Mutations in a minibinder against a UPF0058 family protein

The target is a UPF0058 family protein from Halapricum hydrolyticum.

Target sequence: MKHQELLHIHALLFKVSAYIKREDTSHADIFARYESQPTRPHHVHRGKDAHRTAITHLLCGCSRAIRAFHQHTQTASPGTTPS

Starting binder: LFFEEFFEALKELFEEADEDEDDEADAAMSKALKKFLKKFRKHMKEFKERFEKAAKSRGPPPPTRILIKIIEIMLESLDRFDESFLDILESPSD

Folding the sequences together gives this model.
């Protein structure tokens, strides 16, 4: 995968993760592995491996957060009746 | 569900990427990624439209609002990405 494409995907996922963290603090640790490594989307000179590792951590965190949002929708729904 | 399928498919795509890719492997992965993102962008627009229509009749639940905002962030990023990618993708032949 080209370095430019990794940067774009990294930036996309970073924005999604930042939004998730602001809106749902109950999942504080789901991005801990991402935050433990130094590579961020603006580090354009870091290698493909560094960005790929960072992307993998973001994907895992985003997937877990989305699953949790769907679970809350099914079991608890303030102001509406669930199906 | 839609988002779970997206993140899982993208994760599998990146797990298949080589550590030291040659130009042909890079081109094949770039083409697969662009095709995947084009399809996903279309599905995101359709999903957002259906949620917005449902929300007009009654307010959406809080998790649905979060999911709509996530779709908006992703579409905005893909719009910027598409402009750069489409130029790169079409540049060899224009």
């Amino acid at each position: 995968m080209k370095h430019q494409e990794l940067l774009h995907i990294h930036a996309l996922l970073f924005k999604v993760s930042a939004y998730i963290k602001r809106e749902d603090t109950s999942h504080a640790d789901i991005f801990a592995r991402y935050e433990s490594q130094p590579t961020r989307p603006h580090h354009v000179h870091r290698g493909k491996d560094a960005h790929r590792t960072a992307i993998t951590h973001l994907l895992c965190g985003c997937s877990r957060a989305i699953r949790a949002f769907h679970q809350h929708t099914q079991t608890a729904s303030p102001g509406t009746t669930p199906s | 569900l839609f988002f779970e399928e997206f993140f899982e498919a993208l994760k599998e795509l990146f797990e298949e990427a080589d550590e030291d890719e040659d130009d042909e492997a890079d081109a094949a992965m770039s083409k697969a990624l662009k095709k995947f993102l084009k399809k996903f962008r279309k599905h995101m627009k359709e999903f957002k439209e259906r949620f917005e229509k449902a929300a007009k009749s009654r307010g959406p639940p809080p998790p649905t609002r979060i999911l709509i905002k996530i779709i908006e962030i992703m579409l905005e990023s893909l719009d910027r990405f598409d402009e750069s990618f489409l130029d790169i993708l079409e540049s060899p032949s224009d």

All structures and binding outcomes here are computed predictions, not measurements.

Round 1. Modelling the binder mutations L10→K and S77→V together suggests poorer binding than the starting design, which remains the incumbent. Originally, L10 in helix 1 rests against target L59, and S77 in helix 3 against target L12. The mutant cannot be placed reliably on the target. A charge beside a leucine is plausibly costly, but either mutation could be responsible.

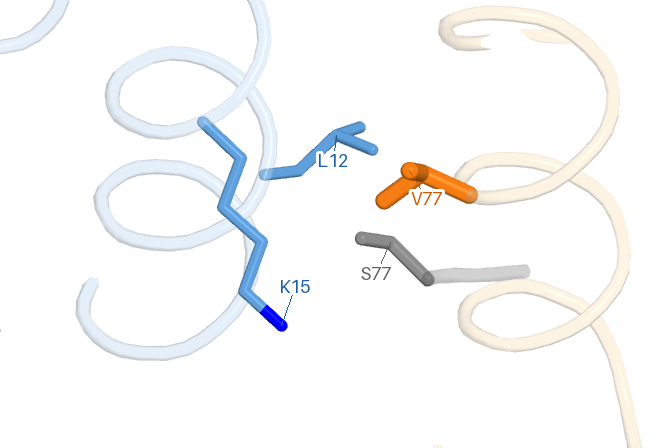
S77→V near target L12 and K15, with the old side chain gray, the new one orange and target residues blue. In every panel, a dashed line is a polar contact in that particular model; the text counts only contacts that most of the models share.

Round 2. In this model, L10→A with I88→M appears to leave the binder worse at binding, again without a dependable pose. I88, in helix 4, has no consistent target contact, so suspicion falls on shortening the leucine that meets target L59, although that mutation is never tested alone.

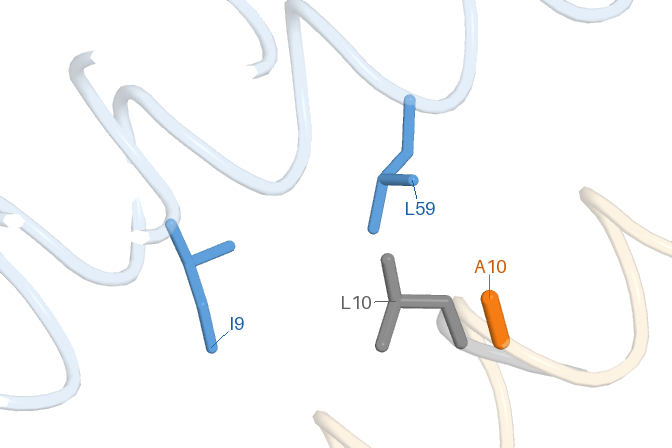
L10→A with target I9 and L59.

Round 3. After M29→Y and F81→Y, predicted affinity is about the same, and neither is kept. In helix 2, Y29 only grazes target M1, against which the methionine packs. In a loop, Y81 keeps the phenylalanine's contact with target H8 but loses target I9. The added hydroxyls bring no new hydrogen bond to the target.

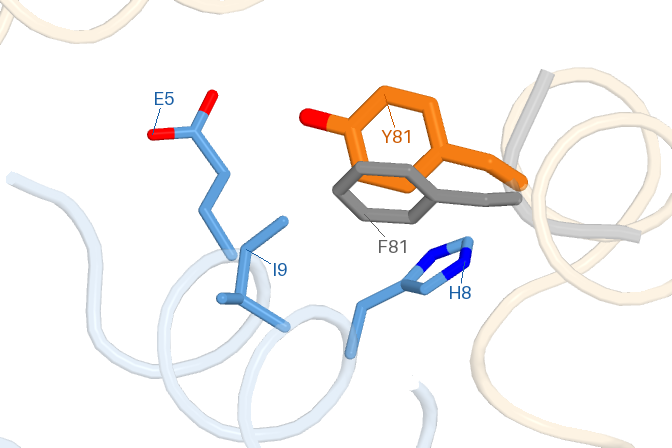
F81→Y with target E5, H8 and I9.

Round 4. With I73→A, affinity will probably decrease. The isoleucine, in helix 3, lies against target K15 and Y19, whereas the alanine variant yields no trustworthy pose. A methyl group is presumably too small to cover the lysine's carbon chain and the tyrosine ring.

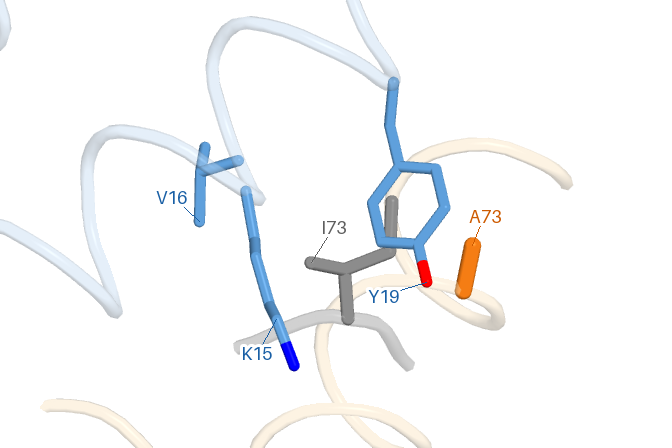
I73→A with target K15, V16 and Y19.

Round 5. Modelling L37→I suggests essentially unchanged binding, so the incumbent stands. This helix 2 leucine merely brushes target I9, and its isomer makes no lasting contact. Elsewhere, binder L67 and I70 gain contacts while L33 and M74 lose some, changes that may offset one another.

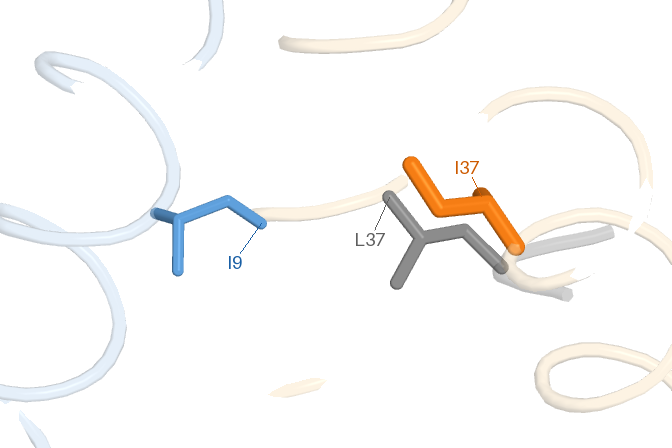
L37→I with target I9.

Round 6. F14→L appears to make the modelled binder better at binding, and the mutant becomes the incumbent. From helix 1, the phenylalanine reaches target M1, L6, I9, I55 and L59; the leucine meets M1, R52 and I55. Binder L10, S30 and I70 pick up target I9, K2 and I66 respectively, while binder K11 and F85 lose contacts. The smaller hydrophobic side chain may let its neighbours settle more comfortably.

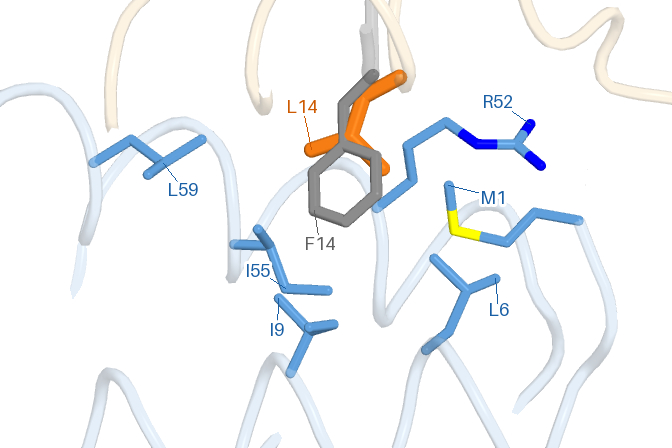
F14→L with target M1, L6, I9, R52, I55 and L59.

Round 7. After L67→M, computed affinity is much the same, and leucine stays. Both side chains reach from helix 3 to target I66 and H70, suggesting that either hydrophobic shape suffices. A new contact between binder I73 and target V16 brings no evident advantage.

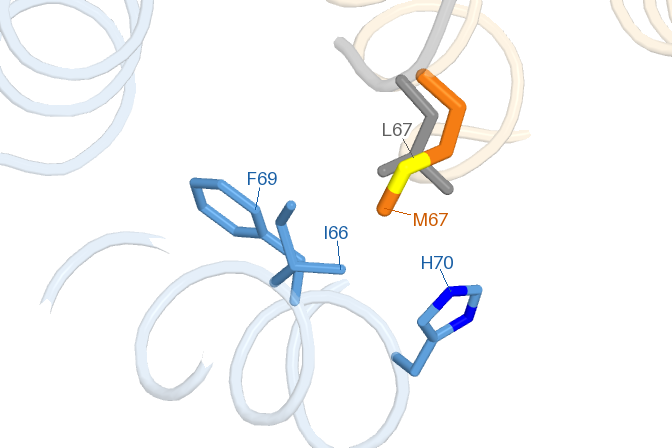
L67→M with target I66, F69 and H70.

Round 8. With F7→L, affinity is expected to fall. The leucine, in helix 1, retains target L59, C62 and S63 but loses target I66, and binder L14 parts from target R52. This patch seems to need the bulk of the aromatic ring, although the same substitution is favored at position 14.

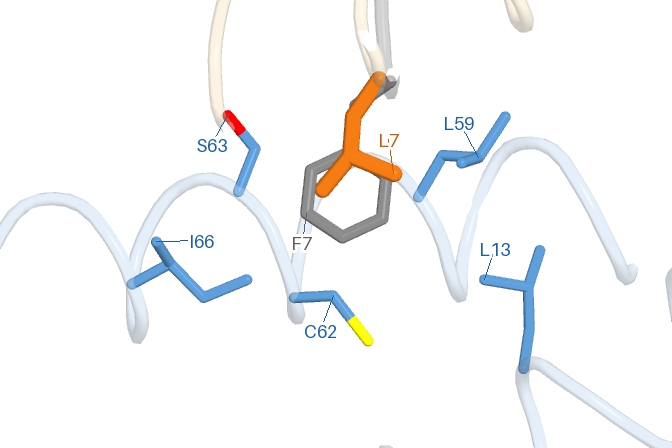
F7→L with target L13, L59, C62, S63 and I66.

Round 9. Modelling I73→R suggests far poorer binding. The isoleucine's packing against target K15 and Y19 gives way to a complex with no reliable arrangement. Arginine would bring positive charge close to that lysine. Taken with the alanine result, this implies a need for nonpolar bulk rather than length alone.

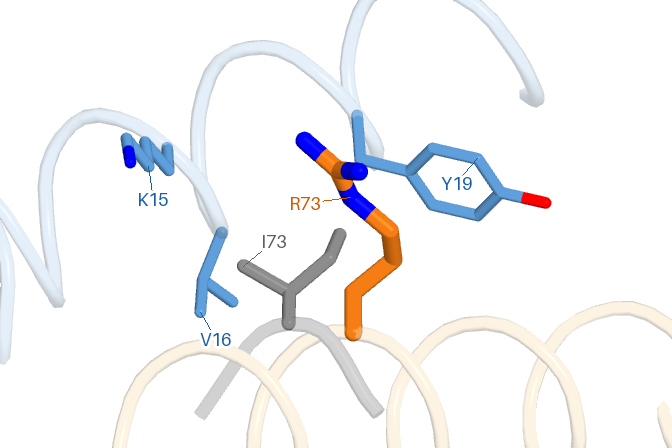
I73→R with target K15, V16 and Y19.

Round 10. In this model, P63→N appears to improve binding, and it is carried forward. The loop proline rests on target F69 and T73. Asparagine packs against F69 and H72 and hydrogen-bonds to the F69 backbone. That bond, which a proline side chain cannot form, probably helps anchor the loop.

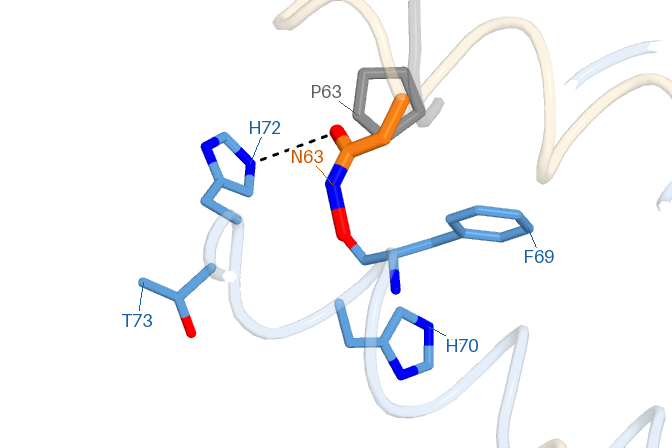
P63→N with target F69, H70, H72 and T73.

Round 11. After L1→S and S30→T, predicted affinity is higher, and both enter the incumbent. The terminal leucine hardly reaches target H70, and serine makes no regular contact in this round. In helix 2, threonine preserves the serine's hydrogen bond to target E5. These contacts neither explain the gain nor show which mutation supplies it.

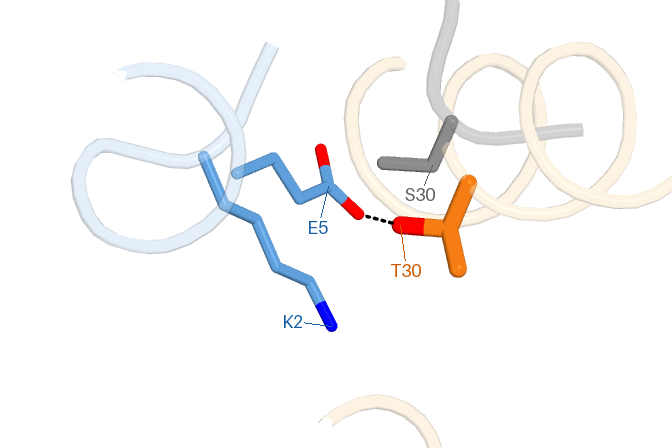
S30→T with target K2 and E5.

Round 12. With A17→S, affinity will probably stay about level, so alanine remains. This loop position keeps touching target M1, and the hydroxyl adds a hydrogen bond to target R52. Binder R65 also gains a salt bridge to target E23, and binder L10 a contact with target L59. The new polar bonds may only replace interactions with water.

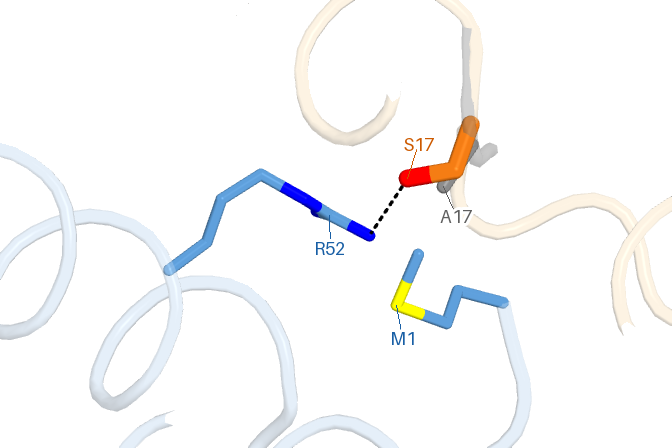
A17→S with target M1 and R52.

Round 13. Modelling E4→L with F85→I suggests better binding, and the pair is adopted. In helix 1, L4 trades a salt bridge to target R67 for packing against target S63, I66 and R67, although binder F7 loses target I66. In helix 4, position 85 moves from target E5 to target L7 and H8. Binder F81 and E83 gain hydrogen bonds to H8 involving backbone atoms, and binder L89 reaches target P41. Either site, or both, could account for the improvement.

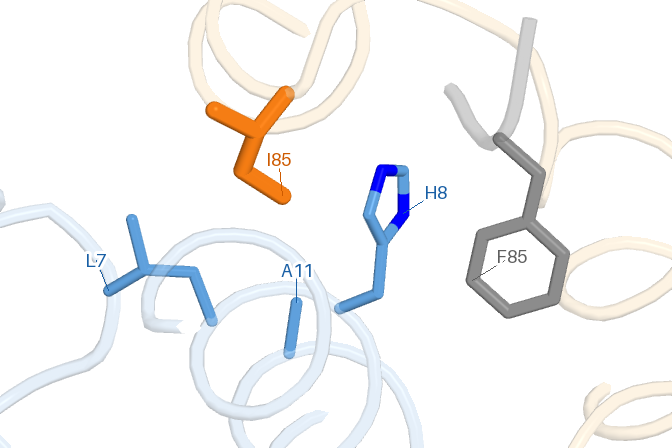
F85→I with target L7, H8 and A11, the old binder superimposed on the new pose.

Round 14. K45→L with S77→E appears to leave the modelled binder no better or worse at binding, and both are dropped. Position 45, in helix 2, stays clear of the target. E77 keeps target L12 and adds packing against target K15, without a salt bridge despite their opposite charges. Losses elsewhere, including the hydrogen bond between binder F81 and target H8, may cancel any benefit.

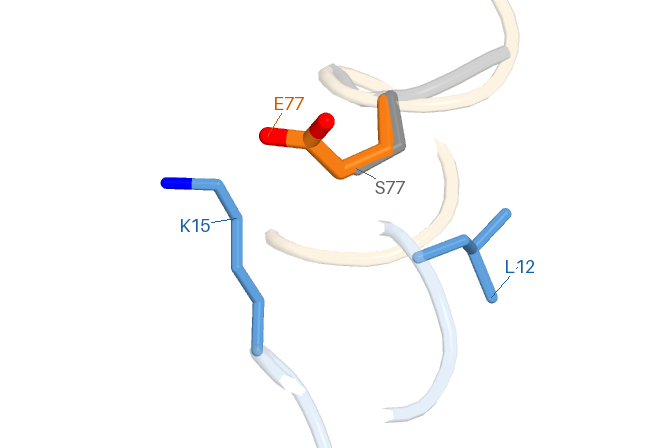
S77→E with target L12 and K15.

Round 15. After S84→A, predicted affinity is lower. The loop serine has no persistent target contact, whereas alanine packs against target H8. However, binder F81 and E83 both lose their backbone hydrogen bonds with that histidine. Serine may therefore help indirectly, by maintaining the shape of the loop.

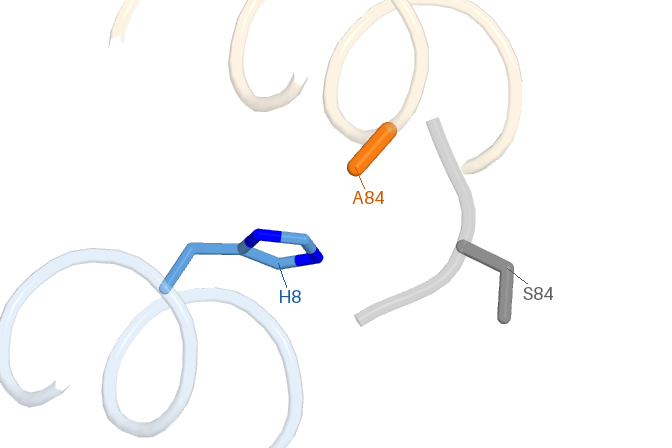
S84→A with target H8, the old binder superimposed on the new pose.

Round 16. With the loop mutations D18→E and N63→A, affinity will probably drop. E18 presses on target R52, which the aspartate only skims, but approaches the like-charged target D49. A63 gives up both the packing and the hydrogen bond at target F69, scarcely reaching target T73. Binder L14, E83 and I85 also lose contacts. Repulsion and the missing anchor are both plausible causes.

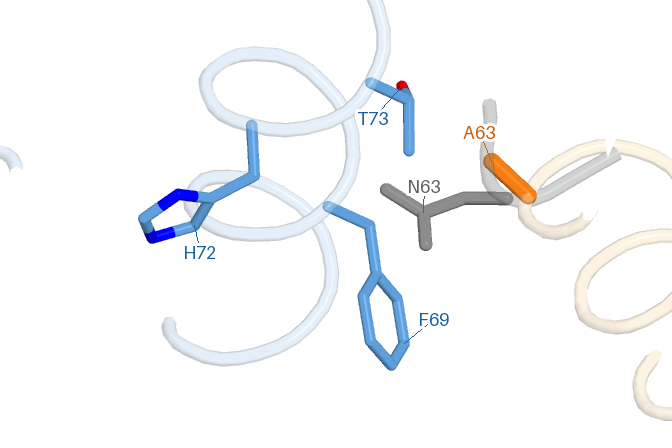
N63→A with target F69, H72 and T73.

Round 17. Modelling F81→K with I88→L suggests weaker binding. Phenylalanine packs against target H8 and I9 and has a backbone hydrogen bond with H8; lysine retains only a glancing contact with H8. L88 turns marginal contacts into packing on H8 and a backbone hydrogen bond with target K15, while binder T30 switches its hydrogen bond from target E5 to the target K2 backbone. Losing the ring is a likely cause, though it is not isolated.

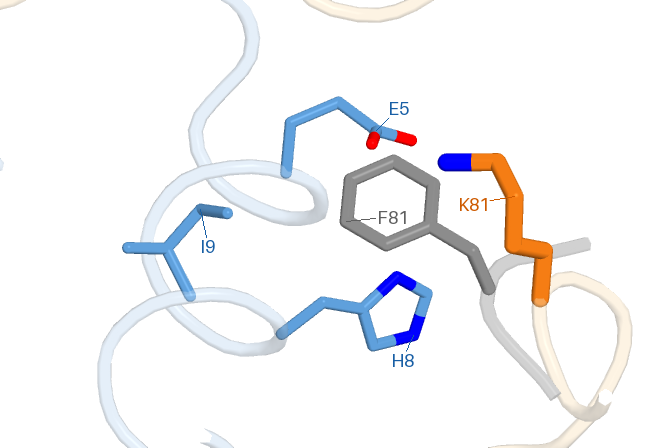
F81→K with target E5, H8 and I9.

Round 18. In this model, K69→G appears to worsen binding. The lysine, in helix 3, lies against target Y19, which glycine hardly contacts. Binder I66 also loses Y19, and binder E83 and I85 lose contacts farther away. Removing the side chain probably uncovers the tyrosine, and glycine may also loosen the helix.

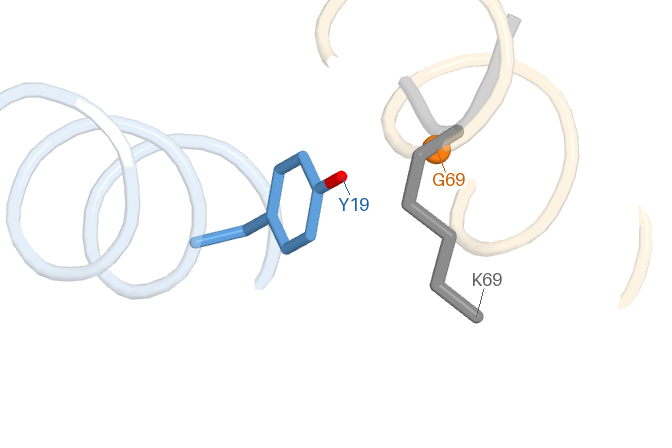
K69→G with target Y19.

Round 19. After F3→I, expected affinity is about the same, and phenylalanine is retained. Both residues pack from helix 1 against target I66, so an aromatic ring seems unnecessary here. Binder I70, F81 and I88 gain contacts and binder I66 loses one, with no clear net effect.

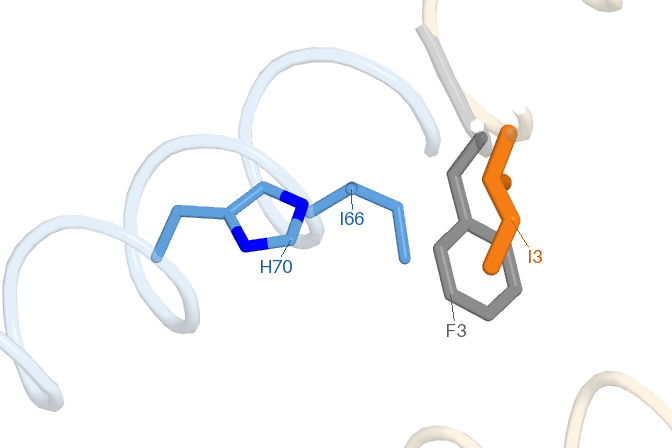
F3→I with target I66 and H70.

The best design overall is the incumbent from round 13, carrying L1→S, E4→L, F14→L, S30→T, P63→N and F85→I. It is predicted to bind far better than the starting design, and its interface is modelled with confidence.

Final binder: SFFLEFFEALKELLEEADEDEDDEADAAMTKALKKFLKKFRKHMKEFKERFEKAAKSRGPPPNTRILIKIIEIMLESLDRFDESILDILESPSD

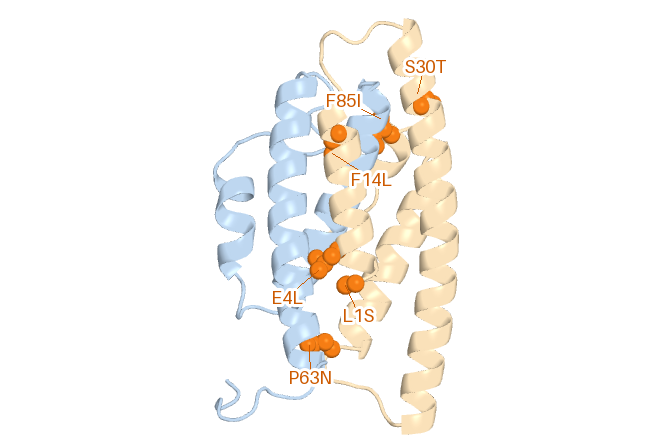
The final complex, with the target pale blue, the binder pale orange and side chains that differ from the start as orange spheres.

For this target, the predictions favor broad hydrophobic coverage from binder helices 1 and 3. Helix 1 does best with phenylalanine at 7 against target L13, L59 and C62, and leucine at 14 against target M1 and I55. Leucine at 10, beside target I9 and L59, also seems worth keeping. Helix 3 needs nonpolar bulk at 73 against target K15 and Y19, and a side chain at 69 to help cover that tyrosine. Binder positions 3 and 67 tolerate the alternative hydrophobic residues tried.

Around this core, the predictions favor asparagine at binder position 63, bonded to the target F69 backbone, and a hydroxyl at 30 facing target E5. Near target H8, they favor an aromatic residue at 81 and serine at 84. Leucine at 4 and isoleucine at 85 are supported as a pair. The changes to avoid are shrinking positions 7, 69 or 73, placing positive charge at 73 and probably at 10 or 81, and disturbing the binder loop beside target H8.